A serine at the start of a helix, just past an aspartate in the preceding loop, is the landmark of this site on a STAS domain-containing protein from Streptomyces. Around it lie leucines, threonines, a methionine and an arginine. The binder is a nanobody, and all structures and binding effects described here come from a computer model, with nothing measured in a lab.

The target sequence: MFGLQVDHDPDGAVVRVEGDLDYETHRELVDAVTPLLTTGDAPRDRSAGLVRLNFAGLRCLDSSGLSALLLLRRRADEAGVRLVLEERPVALERVLEMTGTLGHLTAPEQASGGQGRPGTG

The starting nanobody: DVQLVESGGGLVQAGGSLRLSCAASGFISDNSIMYWGRQAPGKGREWVSFIIRVSGYTAYASSVKGRFTISRDNAKNTLYLQMNNLKPEDTALYYCAKLEFSIYSVDWSWGQGTQVTVSS

Backbone model:
């Protein structure tokens, strides 16, 4: 069962993702996180410009889910909000490495694009 | 089981442009990522650009960002790579690839490639 839990604290927001992030659920994540990137920012306050996505409960990811993460990273960069992907299960790490997207999703602001390589099967 | 056939390679002077095509035969699922990769003589393979089929999200290797553009025509089942401002370092065999993945499995299909040679 897919689930999201959003907590707010002085340093920013934490979104806890549980279950499958896929073609059926990816929009729910985008809808939940996007307002945190545009309405929760405080100009010139670095503690207010942070959103943490916690994946400890993530079970599965498909290309729709991956697209959602990439879109949210792009939106965060455009808004000047730090987006941090934390507690990533080994399975998520492996998918990000094999798809060549790990560096893009986890690098600091202004990281070079195109990190990673296609995996060999 | 898709077959991928690249075309559009050739010899071009530095600063020039080429457009590569990759024609796919067979079904490409919405849960696919399409890649352009390349392999220069004596070097390993590297990815150049990809597009996620379901979303249209595109990304580029830093060495080609701003110069290359990936696109597709779903009606023709064809992937494109527009290459502008070519440099001798871009000389390589260019190939397209399809990736379909889950957390537990990865399935790649590869084209044979088309040669691009950039003269100074």
């Amino acid at each position: 069962m897919f689930g999201l839990q959003v907590d707010h604290d002085p340093d920013g927001a934490v979104v806890r993702v549980e279950g499958d992030l896929d073609y059926e659920t990816h929009r729910e994540l985008v809808d939940a996180v996007t307002p945190l990137l545009t309405t929760g920012d405080a100009p010139r306050d670095r503690s207010a410009g942070l959103v943490r996505l916690n994946f400890a409960g993530l079970r599965c990811l498909d290309s729709s889910g991956l697209s959602a993460l990439l879109l949210l990273r792009r939106r965060a960069d455009e808004a000047g909000v730090r987006l941090v992907l934390e507690e990533r299960p080994v399975a998520l790490e492996r998918v990000l490495e094999m798809t060549g997207t790990l560096g893009h999703l986890t690098a600091p602001e202004q990281a070079s694009g195109g990190q990673g390589r296609p995996g060999t099967g | 089981d898709v077959q991928l056939v690249e075309s559009g390679g050739g010899l071009v002077q530095a600063g020039g442009s080429l457009r590569l095509s990759c024609a796919a035969s067979g079904f490409i699922s919405d849960n696919s990522i399409m890649y352009w990769g390349r392999q220069a003589p004596g070097k390993g393979r590297e990815w150049v650009s990809f597009i996620i089929r379901v979303s249209g999200y595109t990304a580029y290797a830093s060495s080609v960002k701003g110069r290359f553009t990936i696109s597709r025509d779903n009606a023709k089942n064809t992937l494109y790579l527009q290459m502008n401002n070519l440099k001798p370092e871009d000389t390589a065999l260019y190939y397209c690839a399809k990736l379909e993945f889950s957390i537990y499995s990865v399935d790649w299909s590869w084209g044979q490639g088309t040669q691009v040679t950039v003269s100074s």

Residues are numbered sequentially along each chain, without an antibody numbering scheme. At the start, the nanobody's first binding loop, CDR1, hydrogen-bonds to that target serine, S63, and to the backbone of target T99. CDR2 lies along the target helix from S63 to R74, while CDR3 reaches target residues including C60, A91, V95 and M98. Each step changes the best design so far and is judged against it.

What does V106L do in CDR3? It is predicted to stabilize the complex, and it is carried forward. Both valine and leucine rest against target M98, but the pose shifts and binder F50 gains contact with target L70. The longer leucine may fit the flexible methionine better, though the benefit could also come from the nanobody settling differently.

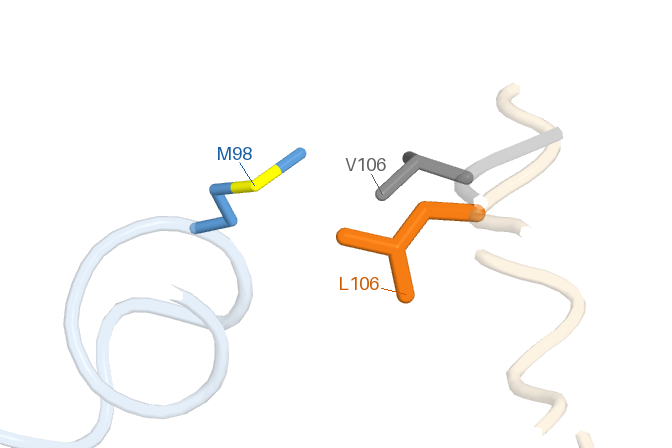
V106L beside target M98, with the old side chain in gray, the new one in orange and the target in blue. Each close-up shows one of several predicted models, with close polar atoms joined by dashes; the text follows the consensus of the predictions, so the two can differ.

How does F101Y, also in CDR3, fare? By the model, this variant is far less likely to bind. The phenylalanine sits against target L61, D62, S63 and V95, whereas the tyrosine version cannot be placed reliably. Tyrosine adds only a hydroxyl, so this spot probably lacks either room or a hydrogen-bond partner for it. F101 stays.

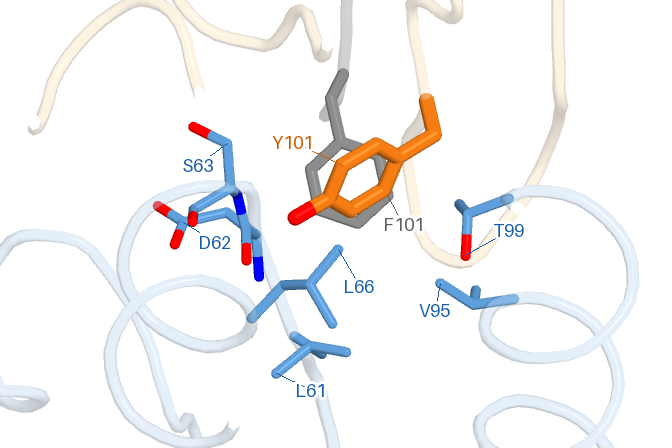
F101Y among target L61, D62, S63, L66, V95 and T99.

What happens with T58P in CDR2? The swap is predicted to destabilize the complex severely and is dropped. Binder T58 hydrogen-bonds to target R74 through its backbone, and with proline no dependable pose emerges. Proline restricts backbone angles and has no amide hydrogen, so it may distort the stretch that meets the arginine.

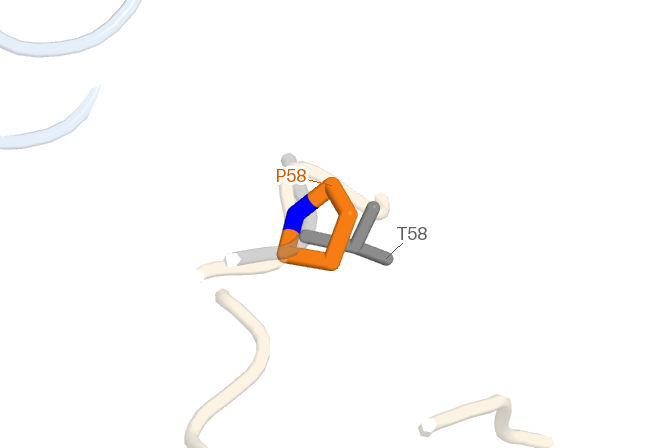
The T58P swap on the nanobody.

And Y35D in CDR1? Binding becomes much less likely, by the model, so the tyrosine remains. It leans on target T99 and hydrogen-bonds to that residue's backbone, while the aspartate variant has no clear binding mode. Aspartate is probably too short to do either job, and burying its charge would be costly.

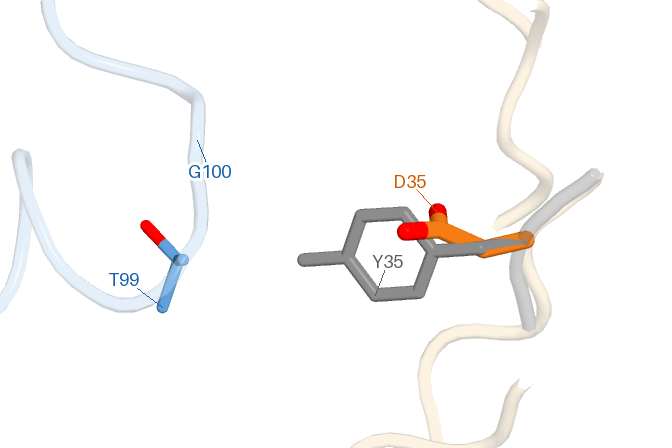
Y35D, laid onto the earlier design's pose, with target T99 and G100.

Does S32G, in the same loop, make a difference? It is predicted to destabilize the complex greatly and is set aside. Binder S32 only grazes target S63, so lost contact hardly explains why the model can no longer position the nanobody with confidence. One possibility is that glycine loosens the loop that presents binder N31 and I33.

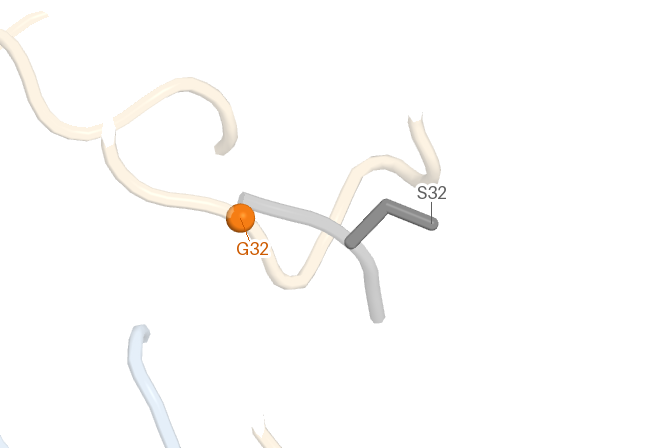
A close view of the binder's S32G swap.

What about R53V+T58Q, both in CDR2? The pair makes the nanobody more likely to bind, by the model, and both swaps join V106L. Neither arginine nor valine at binder position 53 touches the target consistently, and Q58 keeps the backbone hydrogen bond to target R74. The contacts do not explain the gain, and neither swap can be credited alone.

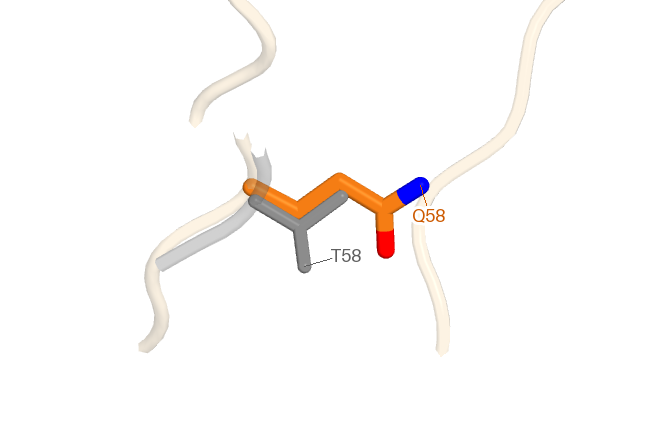
T58Q, one of the swaps in this step.

Does following with Q58D change anything? Predicted stability is about the same, and the best design so far keeps Q58. The backbone bond to target R74 persists, with no evident benefit from the added negative charge. Threonine, glutamine and aspartate all make this bond, which suggests that the side chain matters little unless, like proline, it constrains the backbone.

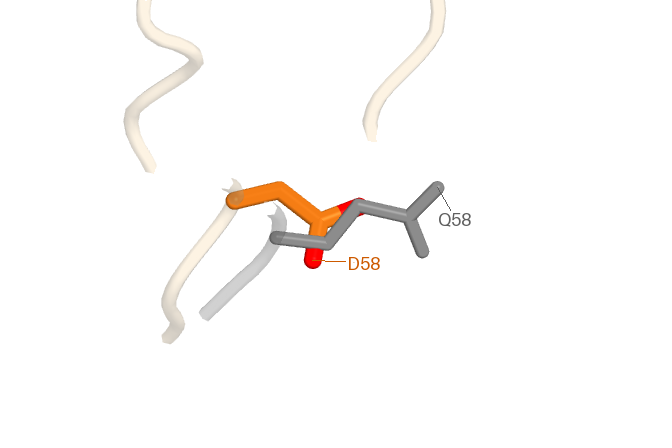
The nanobody's Q58D swap up close.

What comes of F50Y in CDR2? It is predicted to destabilize the complex and is not kept. The phenylalanine lies against target L70, T101 and H104, but tyrosine instead touches target T99 and hydrogen-bonds to its backbone. Binder I33 and Y35 lose their hold on T99, with Y35 bonding to the backbone of target M98. The new hydroxyl seems to compete for a partner already in use, and added contacts with R117 and P118 in the target's tail do not make up for it.

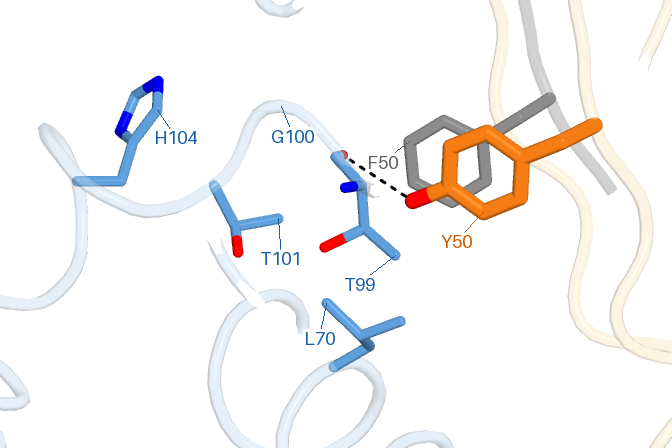
F50Y with target L70, T99, G100, T101 and H104.

How does CDR1 respond to N31R? The model makes this variant far less likely to bind, so N31 is retained. The asparagine hydrogen-bonds to both the backbone and the side chain of target S63, while arginine merely brushes it. Target D62 might look like an inviting partner for a positive charge, but the short amide's geometry appears to count for more.

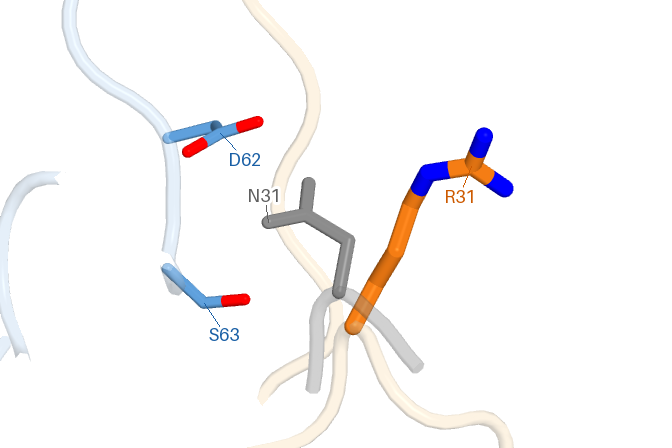
N31R next to target D62 and S63.

And D30S, one position earlier? The nanobody is about as likely to bind as before, by the model, and D30 stays. Its backbone hydrogen bond to target S63 gives way to a light touch with serine. That bond and the aspartate's charge apparently contribute little overall.

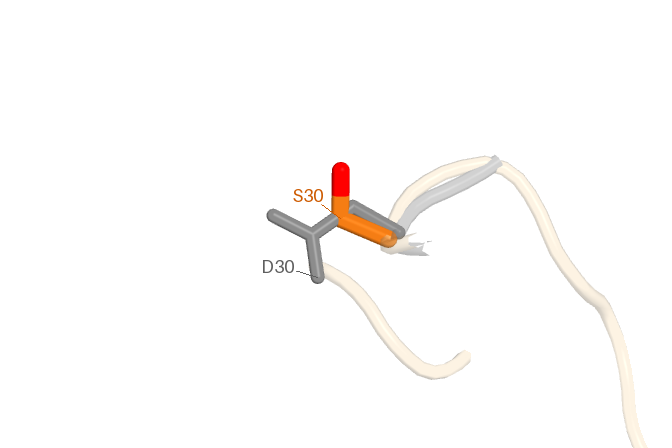
A close view of D30S on the binder.

What does I103L do in CDR3? This swap is predicted to stabilize the complex and becomes part of the best design so far. Going into this step, the isoleucine only skims target C60 and L61. Leucine nestles against both and also reaches target A91, L92 and V95. The side chains are the same size, so moving the branch farther from the backbone probably gives a better fit in this hydrophobic patch between loop and helix.

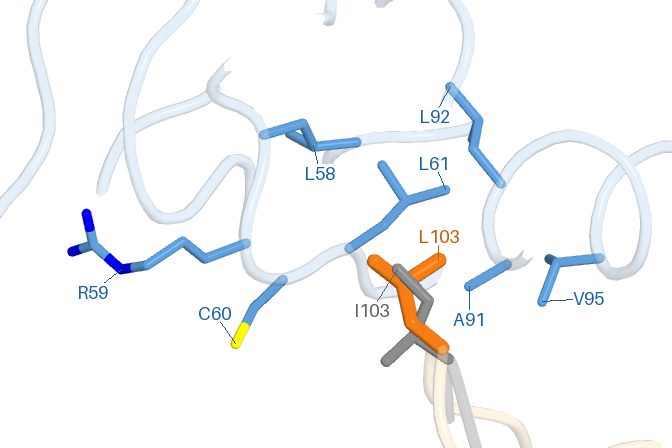
I103L among target L58, R59, C60, L61, A91, L92 and V95.

What happens with N31D+F50R, spanning CDR1 and CDR2? Together they are predicted to destabilize the complex sharply, and neither is kept. Beforehand, binder N31 hydrogen-bonds to target S63 and binder F50 covers target L70, T101 and H104. Afterward there is no trustworthy pose. Aspartate loses the amide's hydrogen-bond donor and may repel target D62, while arginine puts a charge where a nonpolar ring sat. Either or both could be responsible.

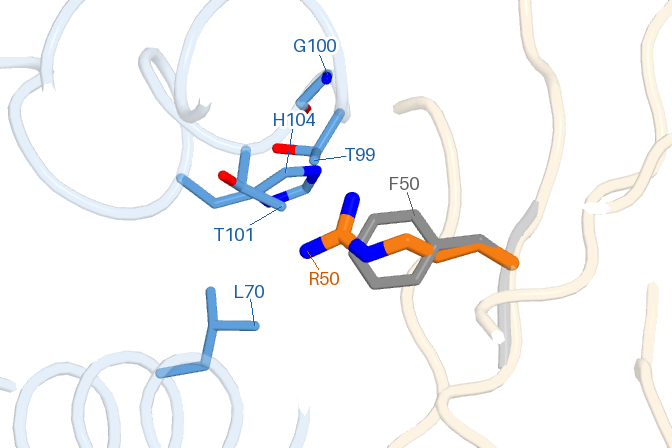
F50R, laid onto the earlier design's pose, with target L70, T99, G100, T101 and H104.

How does Y57R in CDR2 fare? By the model, binding is much less likely, and the swap is discarded. The tyrosine rests on target L70 and R74, whereas the arginine variant's placement is uncertain. It plausibly pays both for losing a flat packing surface and for bringing a positive charge near R74.

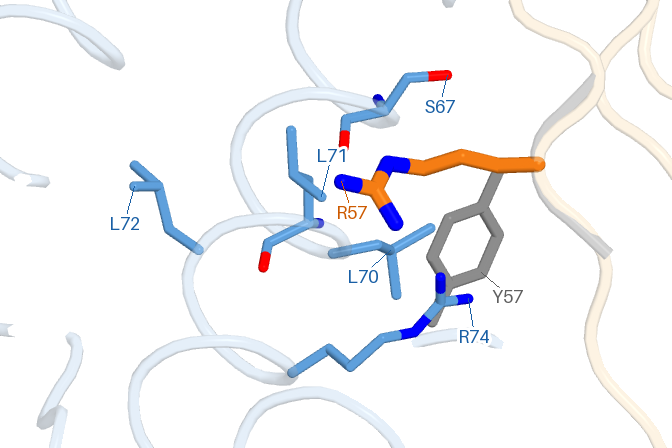
Y57R, laid onto the earlier design's pose, with target S67, L70, L71, L72 and R74.

What about Y57F at the same position? It is predicted to destabilize the complex, though less than arginine does, so Y57 remains. The ring still meets target L70 and R74, but the pose moves. Binder I33 loses its packing on target T99, binder Y35 its hydrogen bond there, and binder F50 its contact with target T101. Binder W47 and F50 now touch T99, and binder V54 reaches target Y23. The hydroxyl may help set the nanobody's orientation, although no direct hydrogen bond to the target accounts for this.

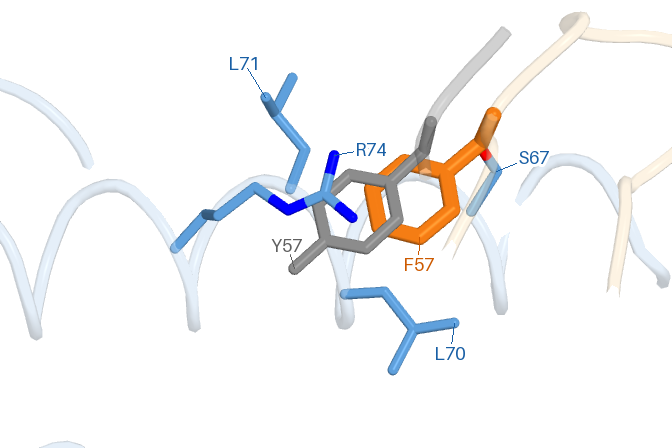
Y57F beside target S67, L70, L71 and R74.

What does I52L do in CDR2? It leaves the nanobody less likely to bind, by the model, and is not adopted. Isoleucine contacts target S63, L66 and S67, while leucine sits farther along the helix on L66, S67 and L70. Binder V54 loses target S64, and the framework residue W47 picks up target H104, G116 and P118. Isoleucine's branch near the backbone seems better suited to the start of this helix, the reverse of the preference at binder position 103.

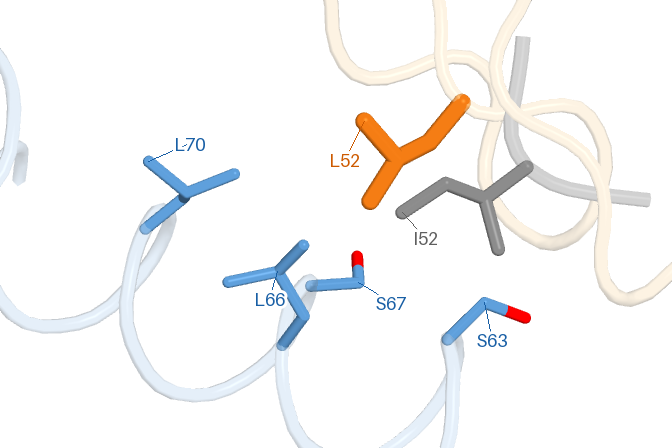
I52L against target S63, L66, S67 and L70.

The best design overall carries V106L+R53V+T58Q+I103L. By the model, it is far more likely to bind than the starting nanobody, and its interface is predicted with confidence.

Its sequence: DVQLVESGGGLVQAGGSLRLSCAASGFISDNSIMYWGRQAPGKGREWVSFIIVVSGYQAYASSVKGRFTISRDNAKNTLYLQMNNLKPEDTALYYCAKLEFSLYSLDWSWGQGTQVTVSS

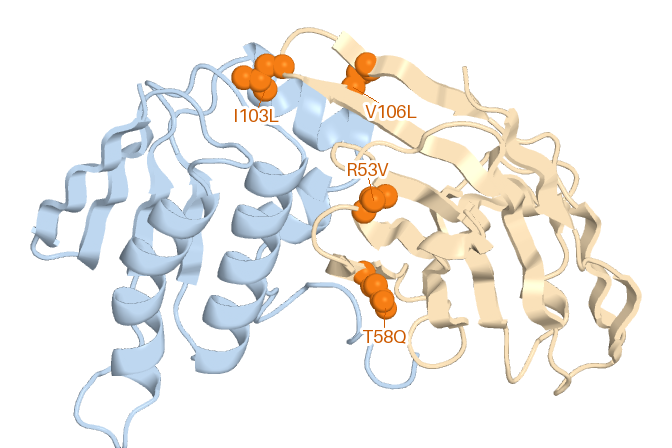
The whole final complex, with the target in pale blue, the binder in pale orange and the side chains that differ from the start as orange spheres.

For this target, the predictions favor closely fitted nonpolar side chains around well-placed hydrogen bonds. In CDR3, that means F101 against the target surface from L61 to V95, L103 in the patch around target C60 and L92, and L106 on target M98. In CDR2, they favor F50 against target L70, T101 and H104, I52 near target S63, and Y57, with its hydroxyl, over target L70 and R74. CDR1 supplies the polar anchors: the short amide of N31 for target S63 and the long reach of Y35 for the backbone of target T99.

Binder positions 30 and 58 allow some variety among polar residues. The predictions argue against proline at 58, glycine at 32, an added hydroxyl at 50 or 101, and the charged replacements tried at 31, 35 and 57. Even leucine and isoleucine need to be chosen site by site, with leucine favored at 103 and isoleucine at 52.